# Fitting an antibody to a rhodanese-like protein

The target is a possible rhodanese-related sulfurtransferase from Pseudomonadota. Its binding site spans helices, a strand and loops, mixing hydrophobic side chains with charged ones and accessible backbone.

Target sequence: MKKFDELMNVSSEIKNISVDEAKEKLNDPNVQFIDVRDKNSFESETIGNAVNLERGLLEFYLADGSPLENEMFKKNPDKEYIVFCGLGGQSTLATKTMQDMGIKNVKNMTGGMTAWKDKK

Starting antibody Fv: VH: QVQLVQSGAEVKKPGSSVKVSCKASGGKFYLDGFSWVRQAPGQGLEYLGWIVLHQAQSKYNEKFKGRVTITADKSTSTAYMELSSLRSEDTAVYYCARSKGGYSVIDPMAYWGQGTMVTVSS VL: DVVMTQSPLSLPVTLGQPASISCRSSQSFPKFNGHILLYWFQQRPGQSPRRLIYKASDRSSGVPDRFSGSGSGTDFTLKISRVEAEDVGVYYCMQSLYSPETFGQGTKLEIK

Co-folded model of the target and the binder:
């Protein structure tokens, strides 16, 4: 079975962004935050105008022709997508999935909601 | 108790637009999906589209995509359907319906509004 | 568009007897995320539609157990084990797997 540190080596295959950098982009109309946590976590607290696409269904929101296909990515191919979860681990894997599915401008926000809430 | 209360009946002239509201109570409005379905007099059910706010996602029946706009307002817990360029064949009862848990495709139309009669005549 | 064909279109039934309504799709329904995306609705005279069955076989909350759904692939069935007077109305199947979502033409259930 793959070791956890081997699993997380995928972090080197994606683009990452710090919370401080992400906060500077909060009101940028060319940036869309993607919250990959469950809907209850999203409803209790999220970042700005984030869109909730649960990690467990992510490929179904992305895949062309899926019954759950979200057309935002086709309609906005030039937007920067900033992906986050609670701690940044699951969103690392989600960012890799989005890149592999064809999203070119996607970044993982390191530290997730926990780091977001701990900054000024 | 989940409830959907729609706006009242409307009489419209050809070429105009109509906007039907659907006020939701109970549940978590932002997390649920809202679908629109119509029924012409003596006819079956016809799907128009749906919206899910927290996923920033909407879908339209292509037959109506150029004429129908579906929106929702979280602050008032109200979904809207607007149909433009009205014709006599648009005369129908328009229903809103609510999915459970943002799964408009998997768990659609679990709860229904009372319907809104829209009559298009000269 | 996926065509949903119901049979029969008119169904007179004696009170207390079983009723069966067929729905056939123009395309096969593979499962999506483990679910068959097929649904049944009841519309009593003068009322809004009410969902009876989702995922082909699951009863919605508050639906009596005399209603059951079954089927797979292209052929689906709604059964009422013992028809009651309140069951009068029009029954629709619907699919959500293929865009756009489509309804069957309806089956009018009447008491003889």
């Amino acid at each position: 079975m793959k070791k956890f540190d081997e699993l997380m080596n995928v972090s080197s295959e994606i683009k990452n962004i710090s919370v401080d950098e992400a906060k500077e982009k909060l009101n940028d109309p060319n940036v869309q935050f993607i919250d990959v946590r469950d809907k209850n976590s999203f409803e209790s607290e999220t970042i700005g105008n984030a869109v909730n696409l649960e990690r467990g269904l992510l490929e179904f929101y992305l895949a062309d022709g899926s019954p759950l296909e979200n057309e935002m990515f086709k309609k906005n191919p030039d937007k920067e997508y900033i992906v986050f979860c609670g701690l940044g681990g699951q969103s690392t894997l989600a960012t890799k999935t989005m890149q592999d599915m064809g999203i070119k401008n996607v970044k993982n926000m390191t530290g997730g909601m926990t780091a977001w809430k701990d900054k000024k | 108790q989940v409830q959907l209360v729609q706006s009242g009946a409307e009489v419209k002239k050809p070429g105009s637009s109509v906007k039907v509201s659907c006020k939701a109570s109970g549940g978590k409005f932002y997390l649920d999906g809202f679908s629109w379905v119509r029924q012409a007099p003596g006819q079956g059910l016809e799907y128009l589209g749906w919206i899910v706010l927290h996923q920033a996602q909407s879908k339209y029946n292509e037959k109506f995509k150029g004429r129908v706009t579906i929106t929702a307002d979280k602050s008032t817990s109200t979904a809207y359907m607007e149909l433009s360029s009205l014709r006599s064949e648009d005369t129908a009862v328009y229903y809103c319906a609510r999915s459970k848990g943002g799964y408009s495709v998997i768990d659609p139309m679990a709860y229904w509004g009372q319907g809104t009669m829209v009559t298009v005549s000269s | 568009d996926v065509v949903m064909t119901q049979s029969p279109l008119s169904l007179p039934v004696t009170l207390g007897q079983p009723a069966s309504i067929s729905c056939r799709s123009s395309q096969s329904f593979p499962k999506f995320n483990g679910h068959i995306l097929l649904y049944w609705f009841q519309q009593r005279p003068g009322q809004s539609p009410r969902r009876l069955i989702y995922k082909a076989s699951d009863r919605s909350s508050g639906v009596p157990d005399r209603f059951s759904g079954s089927g797979s692939g292209t052929d689906f069935t709604l059964k009422i084990s013992r028809v009651e007077a309140e069951d009068v109305g029009v029954y629709y199947c619907m699919q959500s797997l293929y865009s756009p979502e489509t309804f069957g033409q309806g089956t009018k259930l009447e008491i003889k």

The structures here are modelled, so read every effect on binding as a prediction rather than a measurement. Antibody residues are labelled heavy or light and numbered sequentially along each chain. Each mutant is compared with the parent, the best design so far, and only a predicted improvement is carried forward.

## 1. Heavy position 57

Q: Does swapping Q to T at heavy position 57 reduce predicted affinity?

A: Yes, it reduces it. Heavy Q57 hydrogen-bonds to the backbone of target L68 and E69 and rests against target N70. The mutant cannot be placed reliably, perhaps because short, branched threonine cannot reproduce those bonds.

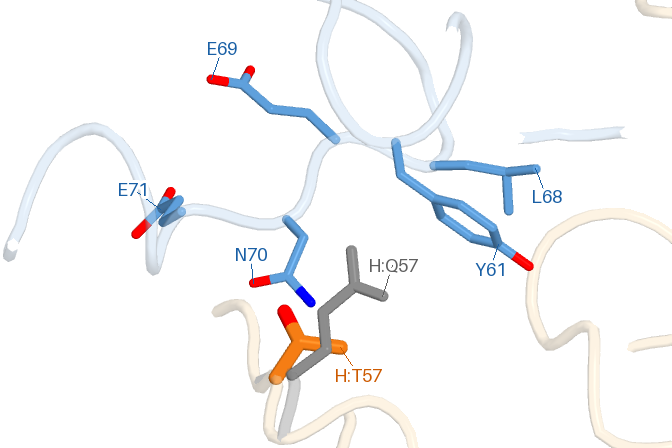
Heavy Q57T near target Y61 and L68 to E71, with the old side chain gray, the new one orange and target residues blue. These views use one predicted model apiece and draw its polar contacts as dashes; the text counts only contacts that most of the models share.

## 2. Heavy position 31

Q: How does L to K at heavy position 31 affect the computed favourability of binding?

A: It drops sharply. Heavy L31 lies against target E43, and with lysine no convincing complex emerges. An opposite charge looks attractive, but this spot probably depends on leucine's nonpolar packing.

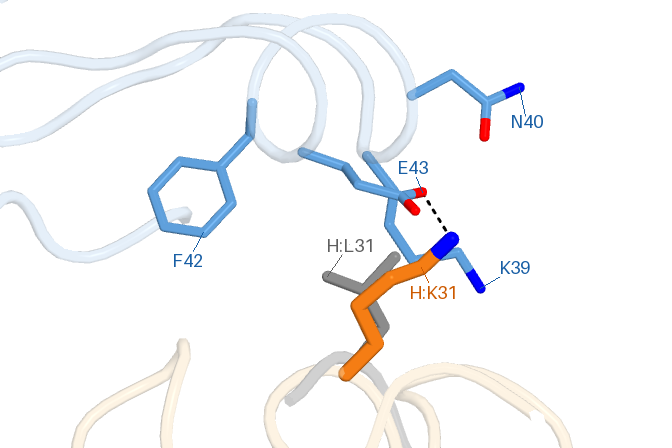
Heavy L31K with target K39, N40, F42 and E43.

## 3. Light position 96

Q: What is the predicted outcome of S to R at light position 96?

A: Impaired binding. Light S96 only grazes target P67, and the mutant's placement is uncertain. There may be too little room for a long, charged arginine.

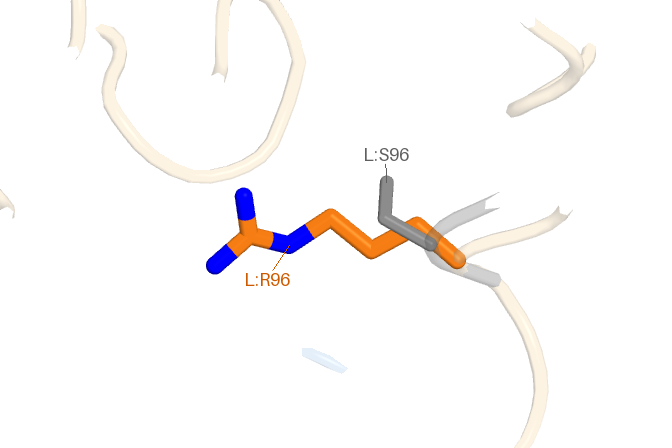
A close-up of light S96R.

## 4. Heavy position 30, light positions 33 and 96

Q: If we swap Y to S at heavy position 30, N to L at light position 33 and S to G at light position 96, do we lose affinity?

A: No, predicted affinity is about the same, and the parent stays. Heavy position 30 trades packing against target F42 for a hydrogen bond to target E43. Light position 33 still meets target F60, while light position 96 loses its faint touch on target P67. The swaps could be individually neutral or could cancel out.

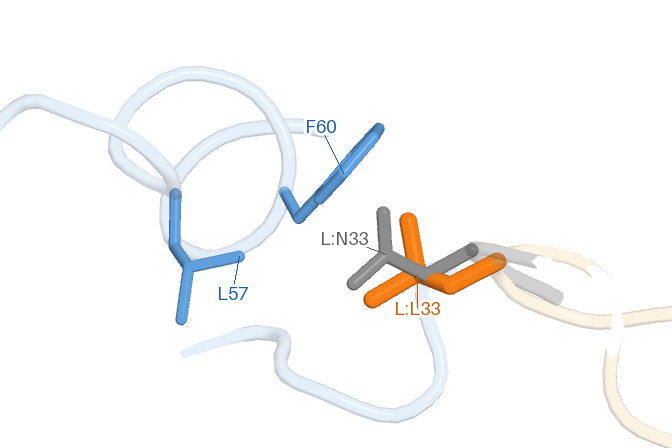
Light N33L with target L57 and F60.

## 5. Light position 32

Q: Does F to M at light position 32 reduce predicted affinity?

A: Yes, greatly. Light F32 nestles against a hydrophobic patch formed by target F60, P67 and L68. Methionine yields no dependable binding arrangement, suggesting that a flexible nonpolar chain cannot stand in for the flat ring.

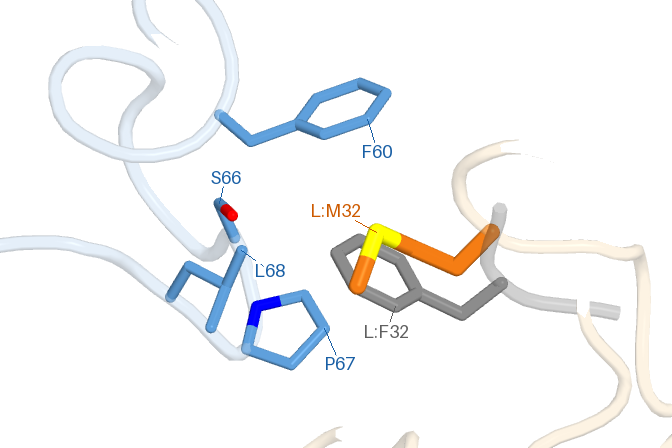
Light F32M with target F60, S66, P67 and L68.

## 6. Heavy position 55

Q: How does Q to S at heavy position 55 affect the modelled favourability of binding?

A: It falls steeply. Heavy Q55 both packs against and hydrogen-bonds to target Y61, and also makes a backbone hydrogen bond with target N70. The mutant's contacts are unresolved, but serine is probably too short to engage Y61 in the same way.

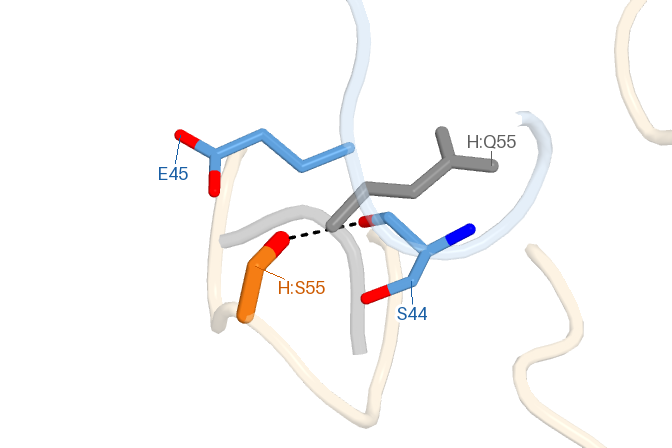
Heavy Q55S, with the old binder overlaid on the new pose, near target S44 and E45.

## 7. Heavy position 55

Q: What binding outcome is expected from Q to I at heavy position 55?

A: Impaired binding, with no trustworthy model of the complex. Isoleucine offers bulk but cannot make glutamine's side-chain hydrogen bond to target Y61. Together with serine, it suggests that both reach and polarity matter here.

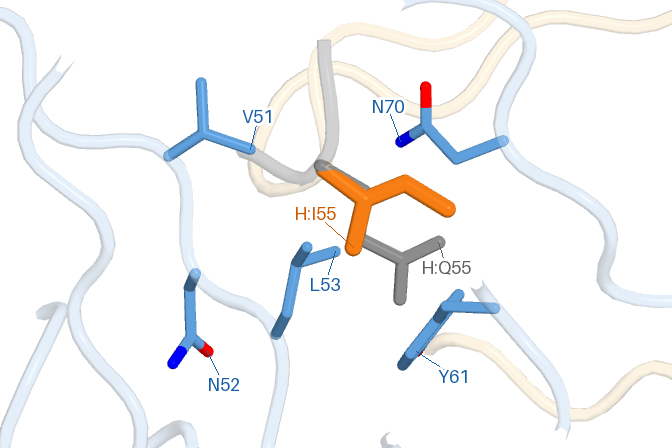
Heavy Q55I with target V51, N52, L53, Y61 and N70.

## 8. Heavy position 59

Q: If we swap K to M at heavy position 59, do we lose affinity?

A: Yes, predicted affinity falls a long way. Heavy K59 merely brushes target P67, and the mutant finds no clear docking position. Losing the charge may matter, but the contacts do not explain so large an effect.

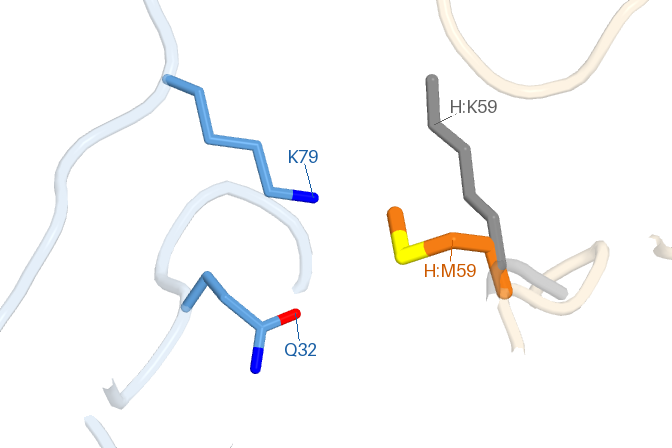
Heavy K59M, with the old binder overlaid on the new pose, near target Q32 and K79.

## 9. Light position 97

Q: Does L to D at light position 97 reduce predicted affinity?

A: Yes, severely. Light L97 has only marginal contact with target P67, and where the mutant sits is unclear. A charge beside that hydrophobic patch may be costly, or aspartate may disturb the antibody's own loop.

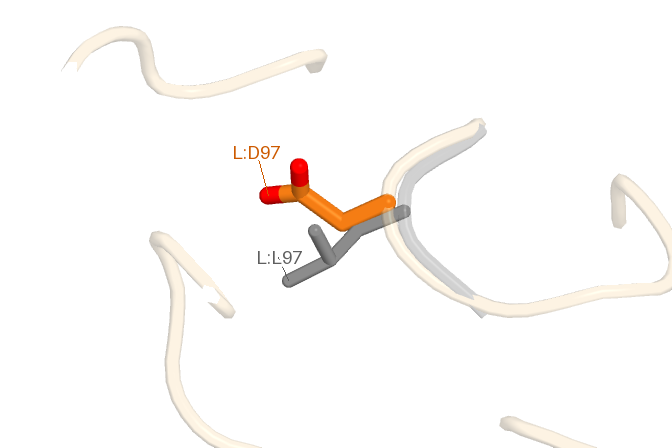
Light L97D, with the old binder overlaid on the new pose.

## 10. Heavy position 57

Q: How does Q to N at heavy position 57 affect the computed favourability of binding?

A: It goes up, and this mutant becomes the parent. Heavy N57 keeps the hydrogen bond to target L68's backbone and the packing against target N70, while giving up the bond to target E69. The shorter amide may fit the loop with less strain.

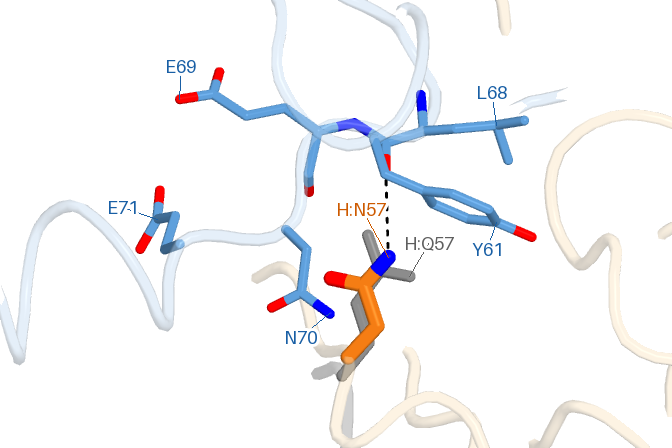
Heavy Q57N with target Y61 and L68 to E71.

## 11. Heavy position 54

Q: What is the predicted outcome of H to L at heavy position 54?

A: Badly impaired binding. Heavy H54 leans on target F42 and N52, bonding to N52 both backbone to backbone and through its side chain. The leucine mutant has no settled placement, possibly because a branched, nonpolar group suits this partly polar spot poorly.

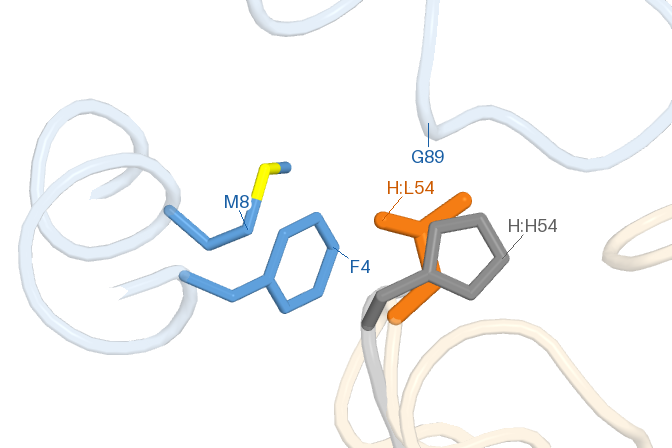
Heavy H54L, with the old binder overlaid on the new pose, near target F4, M8 and G89.

## 12. Light position 33

Q: If we swap only N to L at light position 33, do we lose affinity?

A: No, predicted affinity is roughly kept, and so is the parent. Leucine preserves the contact with target F60 and adds target L57, but the extra packing brings no evident benefit.

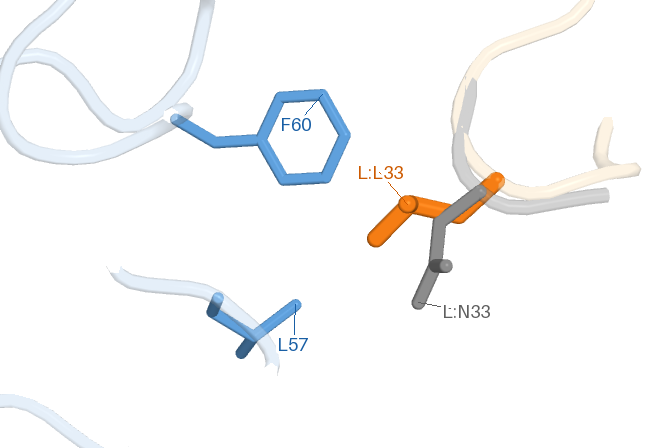
Light N33L beside target L57 and F60.

## 13. Heavy positions 30, 54 and 103

Q: Does combining Y to S at heavy position 30, H to S at heavy position 54 and Y to S at heavy position 103 reduce predicted affinity?

A: No, it raises it, and all three swaps enter the parent. Heavy S30 hydrogen-bonds to target E43 in place of tyrosine's packing on target F42. Heavy S54 loses the side-chain bond to target N52 but keeps the backbone pairing and its contact with target F42. Heavy S103 gives up a hydrogen bond to target E54 and packing against target L57, and just skims target L68.

Meanwhile, heavy L31 gains contact with target F42, and heavy Q55 with target L53. Smaller side chains may let these neighbours settle closer, though no single swap can take the credit.

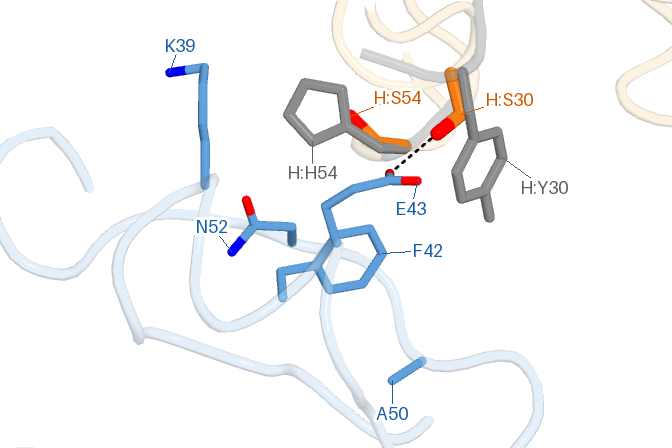
Heavy H54S and Y30S with target K39, F42, E43, A50 and N52.

## 14. Heavy position 58

Q: How does S to I at heavy position 58 affect the modelled favourability of binding?

A: It rises, making this the new parent. Heavy S58 has no consistent target contact, and isoleucine only just reaches target E71. That hardly explains the gain, though isoleucine might steady the neighbouring binding loop.

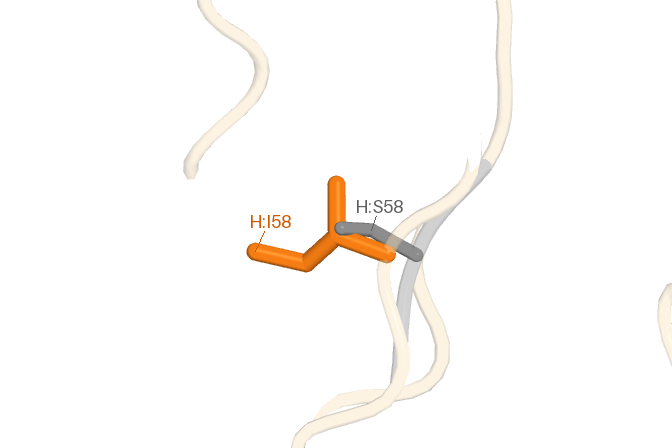
A close-up of heavy S58I.

## 15. Light position 32

Q: What binding outcome is expected from F to N at light position 32?

A: Impaired binding. The ring's contacts with target F60, P67 and L68 vanish, and asparagine makes no lasting replacements. As with methionine, the likely cost is the missing aromatic surface.

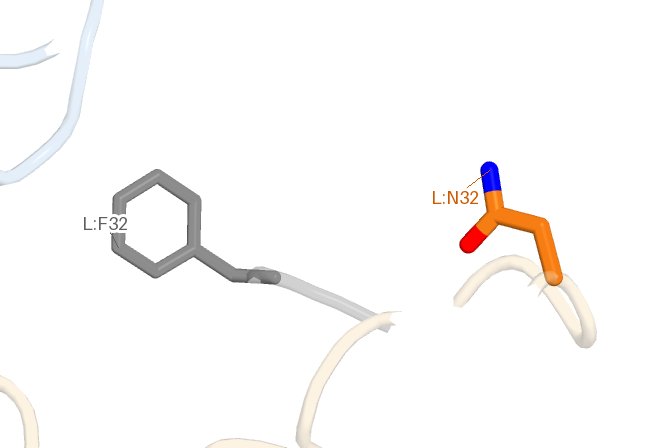
Light F32N, with the old binder overlaid on the new pose.

## 16. Heavy position 57

Q: If we swap N to I at heavy position 57, do we lose affinity?

A: Yes, predicted affinity plunges. Isoleucine touches target Y61 and N70 but loses the hydrogen bond to target L68's backbone. Heavy L31 also parts from target F42, heavy Q55 from target L53, and heavy G101 from target K39. New hydrogen bonds from heavy K59 to the backbone of target S66 and P67 apparently cannot compensate. Like threonine, isoleucine lacks an amide and branches near the backbone, which may shift the fit.

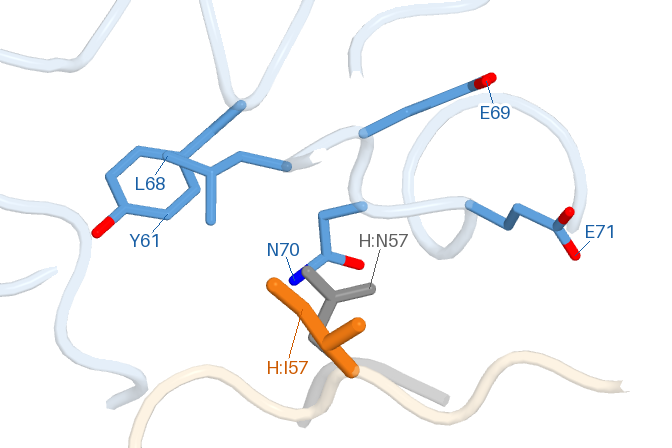
Heavy N57I with target Y61 and L68 to E71.

## 17. Light position 33

Q: Does N to L at light position 33 reduce the current parent's predicted affinity?

A: No, it leaves it about as is, and the swap is not kept. Either side chain lies against target F60, so this position appears to accept both.

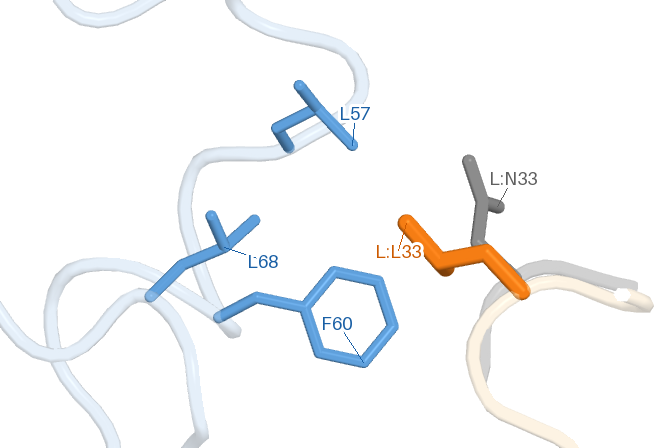
Light N33L with target L57, F60 and L68.

## What this target wants

The best design is mutant 14, predicted to bind far better than the start, with moderate confidence in its modelled interface. It carries heavy S30, S54, N57, I58 and S103, and its light chain is unchanged.

Final sequence: VH: QVQLVQSGAEVKKPGSSVKVSCKASGGKFSLDGFSWVRQAPGQGLEYLGWIVLSQANIKYNEKFKGRVTITADKSTSTAYMELSSLRSEDTAVYYCARSKGGSSVIDPMAYWGQGTMVTVSS VL: DVVMTQSPLSLPVTLGQPASISCRSSQSFPKFNGHILLYWFQQRPGQSPRRLIYKASDRSSGVPDRFSGSGSGTDFTLKISRVEAEDVGVYYCMQSLYSPETFGQGTKLEIK

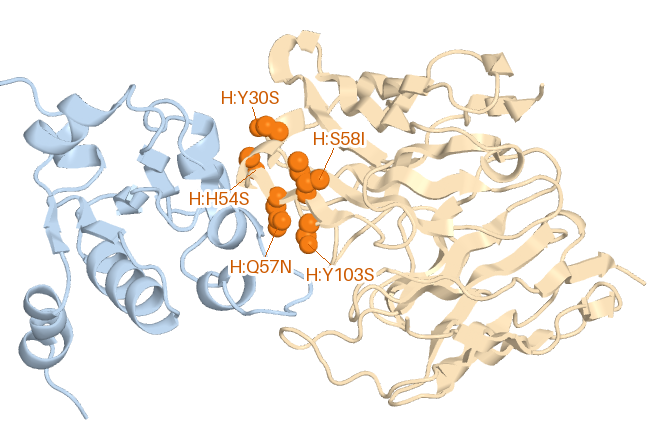
The whole final complex, with the target pale blue, the binder pale orange and side chains that differ from the start as orange spheres.

The predictions favour an aromatic ring at light position 32 against target F60, P67 and L68, and leucine at heavy position 31 against target K39, F42 and E43. They also favour two amides: glutamine at heavy position 55 to reach target Y61, and the shorter asparagine at heavy position 57 to bond with target L68's backbone.

Around these anchors, serines at heavy positions 30, 54 and 103 are favoured as a group, as is isoleucine at heavy position 58. Light position 33 takes asparagine or leucine about equally well.

The models argue against leucine at heavy position 54, threonine or isoleucine at heavy position 57, and the charged residues tried at heavy position 31 and light positions 96 and 97. They also favour keeping heavy K59, a reminder that a residue with little target contact is not necessarily free to change.